# Shaping a minibinder against a bacterial transglycosylase domain-containing protein

The target is a transglycosylase domain-containing protein from Enterobacteriaceae, and the sequence used here may be just one domain of it. Its binding site is mostly helical, with hydrophobic side chains bordered by polar and charged ones.

Target sequence: MAAKRFLITLLSLPYLLLAEMVFKFRVKSIMEDYYKCIDYIRLSSISERSISLSLIDILRVAEDHRQLLHRGVDPVAILRTIYLRLFKNIHQGASTIDQQFVRTITKRYEKTVRRKIREQILAILIRKATTADDICIAYIYPVATLAMALMG

Starting binder, 76 residues: MRILILKVSKNEIIKITFKGNKITLKILRRENEDDDDGEILRSIEMPDVEYVILFVFNYLGGGSDKVKSKYKEEDD

Predicted starting complex, target first:
């Protein structure tokens, strides 16, 4: 596990450096979305501390099984997606749970490279400021709230 | 194929299989704590991950932190 985590971090370095620069220079539009994401994550974490780690594992296995190995962006998934598109003509997403969460909060669905890079930067920044588990909790919070209502 | 095993109790597990877009949830009775398989008590095809989360949440009576999980990958 440690060796895989190190390699994935190394492959992610361009994204990590870009995210650090964006944060250091306080790019206004990024910071607005960043704090929106952070506030939601922290409120969800306080409100739903009873969400089981088993439920998070279900989400992680289904959507982003390398979440505990990457830092918000999964370069292995990106390389696999490029390979499948170029050599198999298969279109498959490479988005992490962190990126999907960002997309849900920011409500930005443009199909542009700029939007995708922006999302990746935000995913890295929120992952650095919080935890993978807290992001997962925030992501499934609406589903868990509905489940509790149905039990009630 | 990705498999998540939730250890509900000594003799009961929930086995969730993700194969492509297909999600299968099985409730199994096992003989030993070390077994990852056993008698199938119930088998349900799940339409998406949200349904799996809702089902498991309801089945466990909320979020039980004592339920341990085991992940494995198998070839099709």
């Amino acid at each position: 596990m440690a060796a895989k985590r190190f390699l994935i971090t190394l492959l992610s370095l361009p994204y990590l450096l870009l995210a650090e620069m964006v944060f250091k220079f306080r790019v206004k539009s990024i910071m607005e979305d960043y704090y929106k994401c952070i506030d939601y994550i922290r409120l969800s974490s306080i409100s739903e501390r009873s969400i089981s780690l088993s439920l998070i594992d279900i989400l992680r296995v289904a959507e982003d099984h390398r979440q505990l190995l990457h830092r918000g962006v999964d370069p292995v998934a990106i390389l696999r997606t490029i390979y499948l598109r170029l050599f198999k003509n298969i279109h498959q997403g490479a988005s992490t749970i962190d990126q999907q969460f960002v997309r849900t909060i920011t409500k930005r669905y443009e199909k542009t490279v700029r939007r995708k890079i922006r999302e990746q930067i935000l995913a890295i920044l929120i992952r650095k400021a919080t935890t993978a588990d807290d992001i997962c909790i925030a992501y499934i919070y609406p589903v868990a709230t509905l489940a509790m209502a149905l039990m009630g | 194929m990705r498999i998540l095993i939730l250890k509900v109790s000594k003799n009961e597990i929930i086995k969730i299989t993700f194969k492509g877009n297909k999600i299968t949830l099985k409730i199994l009775r096992r003989e030993n704590e070390d077994d990852d398989d056993g008698e199938i008590l119930r088998s349900i095809e799940m339409p998406d991950v949200e349904y799996v989360i809702l089902f498991v949440f309801n089945y466990l009576g909320g979020g039980s932190d004592k339920v341990k999980s085991k992940y494995k990958e198998e070839d099709d």

In the starting model, the binder's helix lies against target L55, I58 and A62 and reaches across to target V143, A147, M148 and M151. Its strands cover target D57, I58 and V61, and a loop hydrogen bonds to target S52 and S54.

All structures and outcomes here come from computer prediction, not from an assay. Each round mutates the best design so far, called the reference, and is judged against it. Mutated positions always belong to the binder.

## The binder's helix and neighboring strands

Round 1 changes F to I at position 18 and G to H at position 63. The pair is predicted to be harmless but brings no gain, so the starting design remains the reference. On the second strand, isoleucine covers target V61 and A62 as phenylalanine does, suggesting that this contact needs no aromatic ring. The loop histidine finds no lasting partner.

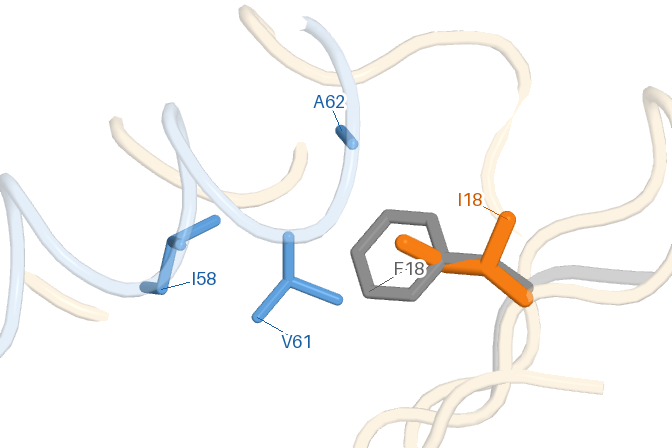
F to I at position 18 beside target I58, V61 and A62, with the old side chain gray, the new one orange and target residues blue. Only one of the repeated predictions is pictured each time, with dashes for its possible hydrogen bonds; the text follows the consensus of the predictions, so the two can differ.

Round 2 makes two helix mutations, E to F at position 50 and F to Y at position 57. Together they are predicted to be helpful, and both enter the reference. Where glutamate only grazes target V143, phenylalanine rests against it and target Y139. The tyrosine adds a hydrogen bond to target S50, keeping target L55 and M148 while leaving A147 and M151. Either the new packing or the polar bond could account for the gain.

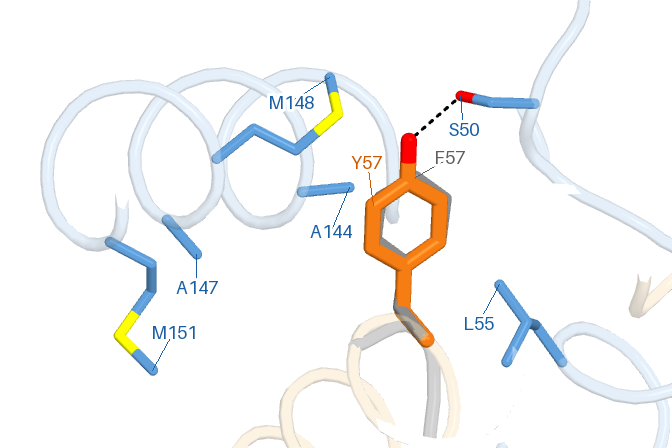
F to Y at position 57, with target S50, L55, A147, M148 and M151.

Round 3 tries V to I at position 49, which is predicted to be very harmful and is discarded. Valine sits against target I58, A62 and E63. Isoleucine loses E63, and binder I53 slips off target I58. The likely lesson is that this spot is snug enough for one extra carbon to disturb how the helix sits.

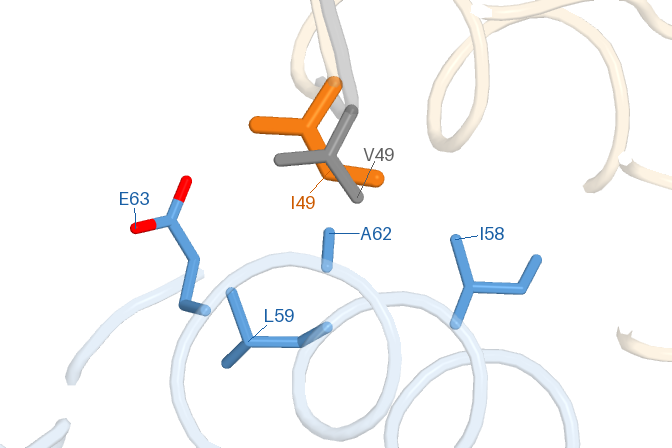
V to I at position 49 among target I58, L59, A62 and E63.

In round 4, L to F at position 54 accompanies N to L at position 58. The prediction is helpful, making this the new reference. Leucine at 54 reaches only target A147, whereas the ring spreads over target V143, L146, A147 and L150. At 58, leucine keeps target M151 and adds A147. Both mutations put more nonpolar surface on a hydrophobic helix face, though their shares of the benefit are unresolved.

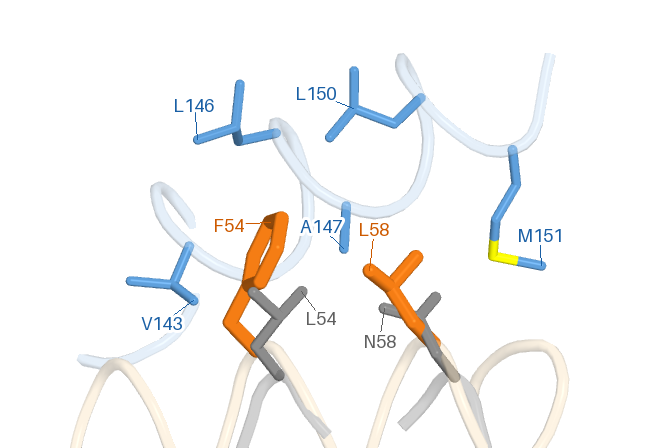
L to F at position 54 and N to L at position 58, facing target V143, L146, A147, L150 and M151.

Round 5 combines L to F at position 4 with F to R at position 50. This is predicted to do great harm, and the reference stands. The ring at 4 meets the same target D57, I58 and V61, while arginine keeps target V143 but gives up L59 and Y139. Binder V52 and I53 also leave target I58, and binder S69 loses its hydrogen bond to target D57. Crowding at 4, lost packing at 50, or both may be responsible.

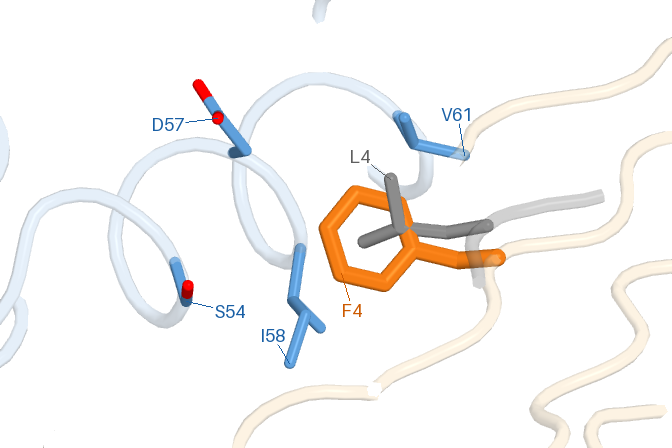
L to F at position 4, next to target D57, I58 and V61.

Round 6 pairs V to I at position 49 with F to M at position 54. Predicted to be strongly harmful, the pair is dropped. Isoleucine loses target L59 and E63, and binder I53 again parts from target I58. Methionine holds target V143 and L146 but not A147 or L150. Since the mutation at 49 is damaging alone, methionine cannot be assigned a cost of its own.

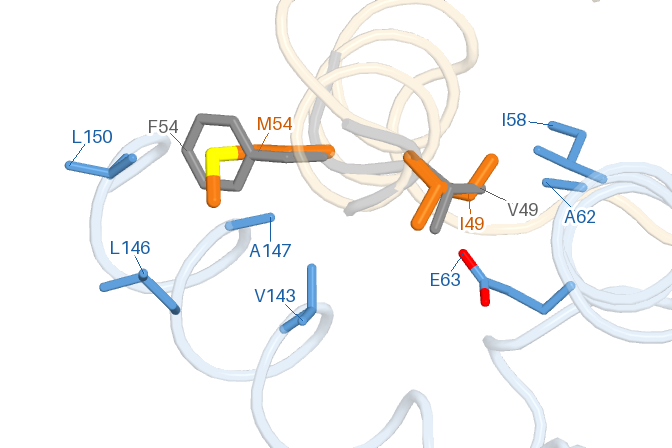
V to I at position 49 and F to M at position 54, with target I58, A62, E63, V143, L146, A147 and L150.

Round 7 brings L to I at position 4 and Y to W at position 57. The predicted effect is very harmful, so neither is kept. Isoleucine retains leucine's partners. Tryptophan hydrogen bonds to target S50 but abandons target A144, A147 and M151, while binder F54 loses target L146 and binder L58 loses target A147. The larger ring may unsettle this end of the helix, although the altered branching at 4 could also matter.

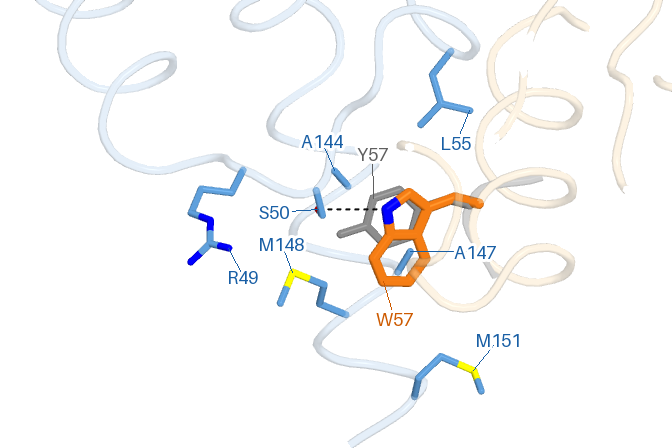
Y to W at position 57 near target S50, L55, A144, A147, M148 and M151.

## Around target I58 and V61

Round 8 changes R to T at position 2 and L to N at position 58, a combination predicted to be severely harmful and set aside. Arginine hydrogen bonds to target H65 and the backbone of target V61; the shorter threonine merely touches V61. Asparagine at 58 gives up target A147, and binder Y57 loses target M151. Polar and nonpolar contacts disappear together, so the blame cannot be divided.

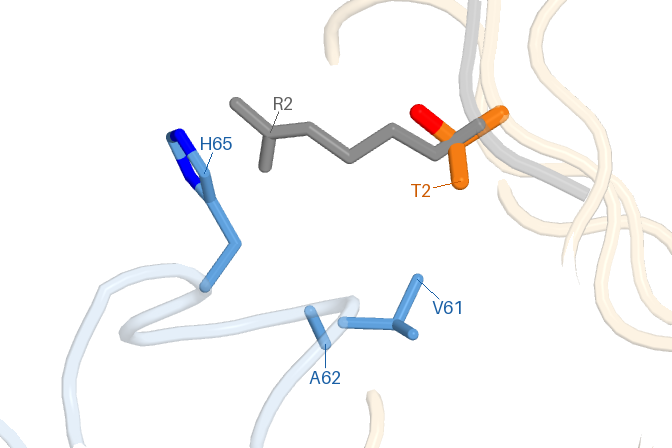
R to T at position 2, with target V61, A62 and H65.

Round 9 introduces L to M at position 6 and I to E at position 53. The prediction is one of substantial harm, leaving the reference unchanged. Methionine makes firmer contact with target I58. Isoleucine at 53 lies among target I58, L59 and I140; glutamate loses I140, meets target L55 and I58, and hydrogen bonds to the backbone of L59. That bond probably cannot repay the cost of taking a charged group out of water into such oily surroundings.

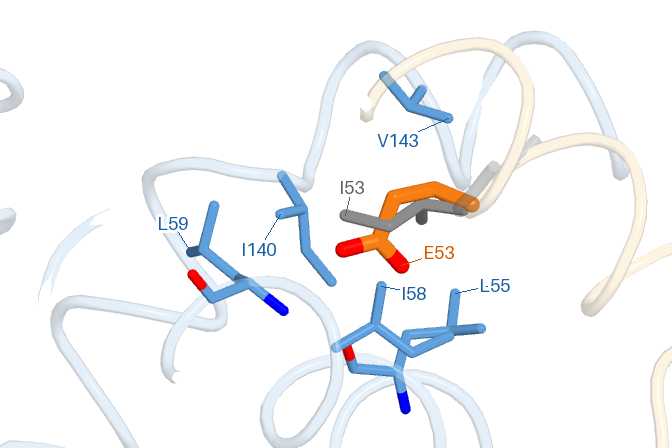
I to E at position 53 amid target L55, I58, L59, I140 and V143.

In round 10, the mutations are L to M at position 4 and S to A at position 64. They are predicted to be highly harmful and are not carried forward. Methionine keeps leucine's partners, and alanine gains a backbone hydrogen bond to target S52. However, binder V52 leaves target I58 and binder S69 releases target D57. Both losses also occur in round 5, hinting that the shape at 4 affects how nearby residues sit.

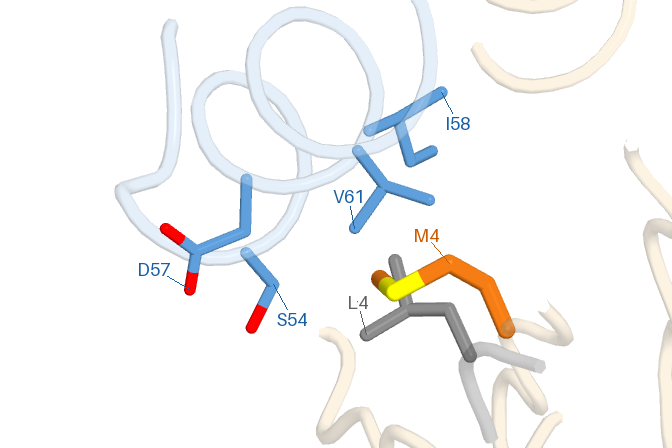
L to M at position 4 beside target S54, D57, I58 and V61.

Round 11 joins L to I at position 4 with Y to N at position 71. This is predicted to be harmful, and the reference holds. Isoleucine loses target D57, asparagine only skims the target V61 that tyrosine covers, and binder I53 leaves target I58. Thinner coverage of this target helix is a plausible cause, with either mutation contributing.

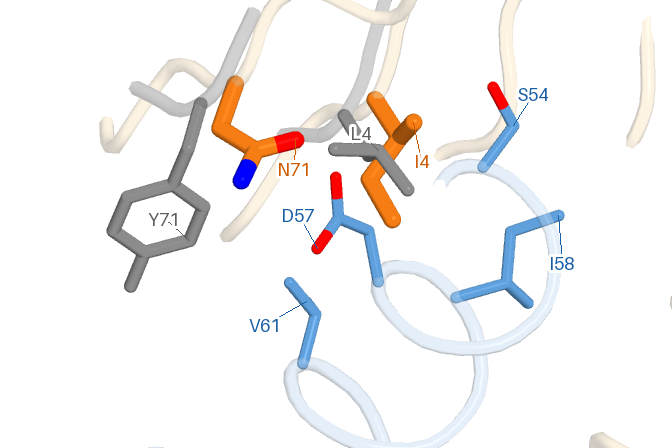
L to I at position 4 and Y to N at position 71, with target D57, I58 and V61.

## The interface's rim and center

Round 12 changes L to M at position 58 and S to T at position 64. The two are predicted to be helpful and become part of the reference. Methionine keeps target A147 and M151. The visible difference is in the loop, where serine hardly reaches target S52. Threonine hydrogen bonds to S52 and the backbone of target S50, uses its own backbone to bond with target S52 and S54, and leans on target L55. Binder V67 loses its bond to target S54. Threonine's hydroxyl and methyl seem suited to this mixed surface, though the mutation is not tested alone.

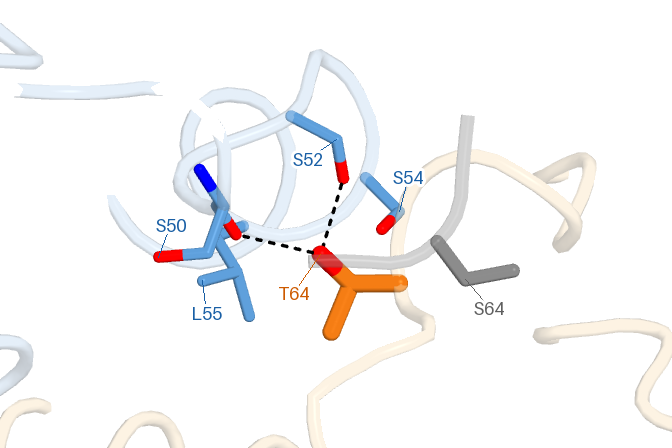
S to T at position 64 alongside target S50, S52, S54 and L55.

Round 13 tests V to I at position 52. The mutation is predicted to be harmful, so valine stays. Both side chains touch target I58, and the contacts do not explain the difference.

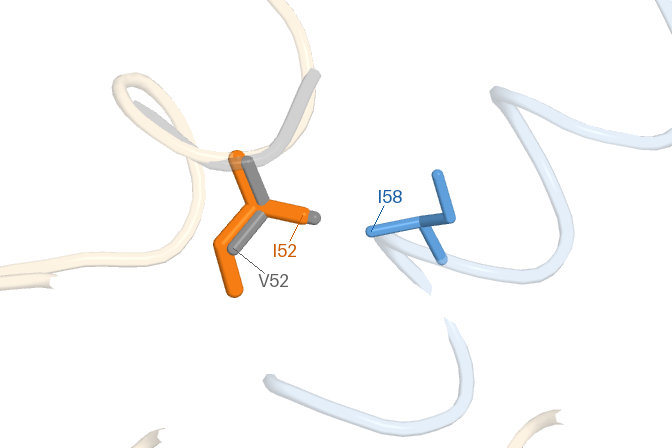
V to I at position 52 against target I58.

Round 14 makes one mutation, F to R at position 18. It is predicted to be helpful and is adopted. Phenylalanine offers only nonpolar contact with target V61 and A62. Arginine still lies against A62, hydrogen bonds to its backbone and forms a salt bridge with target E63. Its long, positively charged side chain apparently exploits polar partners that neither phenylalanine nor isoleucine can use.

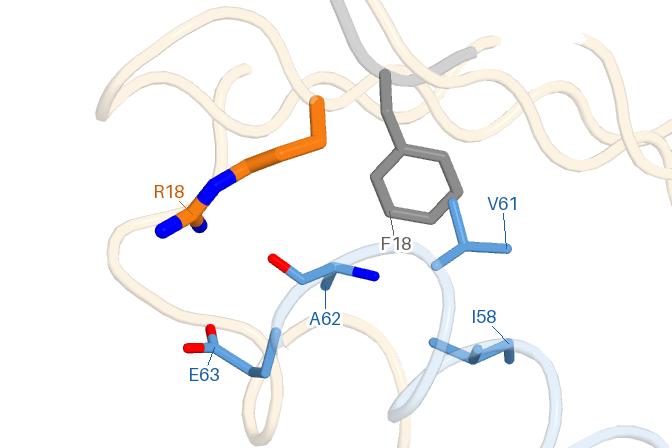
F to R at position 18, with target V61, A62 and E63.

Round 15 pairs F to K at position 50 with F to L at position 54. The predicted effect is neutral, and the reference keeps both rings. Lysine still meets target Y139 and V143, presumably through its hydrocarbon stem. Leucine loses target V143 and L150, but binder M58 picks up L150 and binder N21 bonds to the backbone of target H91. Such compensation may be why the rings are dispensable here.

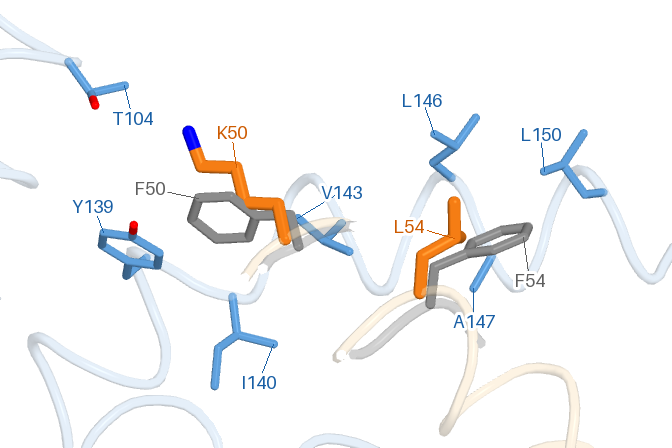
F to K at position 50 and F to L at position 54, facing target Y139, V143, L146, A147 and L150.

In round 16, R to S at position 18 comes with E to K at position 73. Harm is predicted, and neither is retained. Serine touches target V61 but lacks arginine's bond to target A62 and salt bridge to target E63. Position 73 only brushes target H65 either way, making the lost arginine the likelier cause.

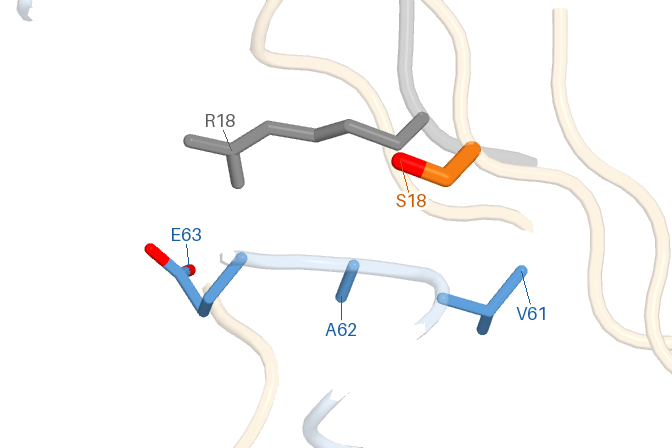
R to S at position 18 near target V61, A62 and E63.

Round 17 changes D to V at position 65, which is predicted to be harmful and is rejected. Neither residue makes much contact with the target. Next door, however, binder T64 loses hydrogen bonds to target S52 and S54 and its contact with target L55. Aspartate may therefore matter indirectly, by supporting the loop's shape.

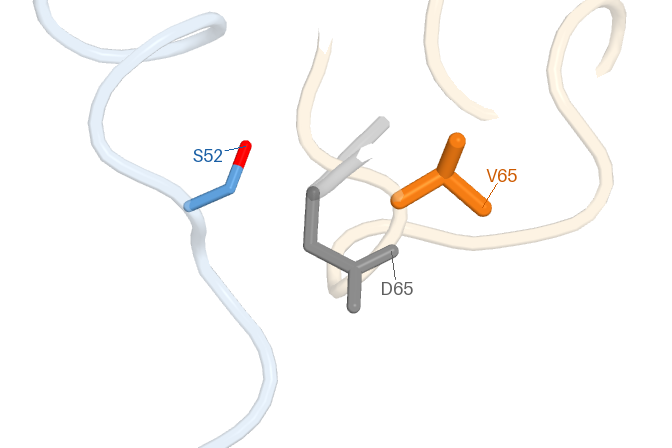
D to V at position 65 beside target S52.

## The interface as a whole

The best design is the reference from round 14, predicted to be a large improvement on the start, with a confidently modelled interface. It carries F to R at position 18, E to F at 50, L to F at 54, F to Y at 57, N to M at 58 and S to T at 64.

Final sequence: MRILILKVSKNEIIKITRKGNKITLKILRRENEDDDDGEILRSIEMPDVFYVIFFVYMYLGGGTDKVKSKYKEEDD

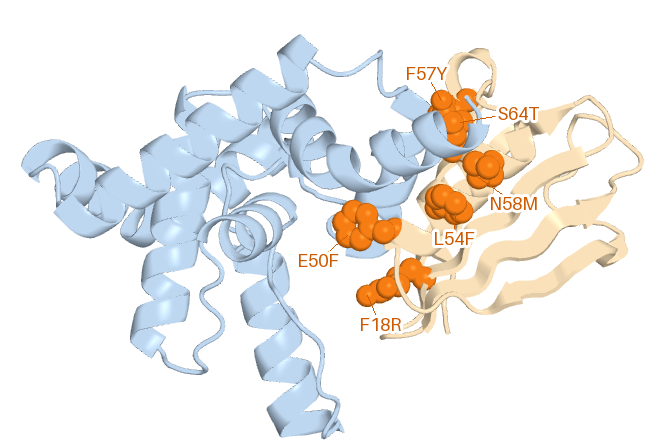
The final complex, with the target pale blue, the binder pale orange and side chains that differ from the start as orange spheres.

The predictions favor a closely fitted aliphatic core around target I58, including binder L4, V49, V52 and I53, with binder Y71 covering target V61. Across the target surface from Y139 to M151, they favor nonpolar contact from binder positions 50, 54, 57 and 58. Phenylalanines serve at 50 and 54, although lysine and leucine together do about as well, while tyrosine at 57 and methionine at 58 complete the patch.

At the rim, the predictions favor specific polar partners: binder R2 for target H65 and the nearby backbone, binder R18 for target A62 and E63, binder T64 for target S52 and S54, and binder S69 for target D57.

They disfavor enlarging valine to isoleucine at 49 or 52, and replacing aspartate with valine at 65. On the weaker evidence of paired mutations, they also argue against replacing leucine at 4, burying a charge at 53, placing tryptophan at 57, or shortening the side chains at 2, 18 and 71.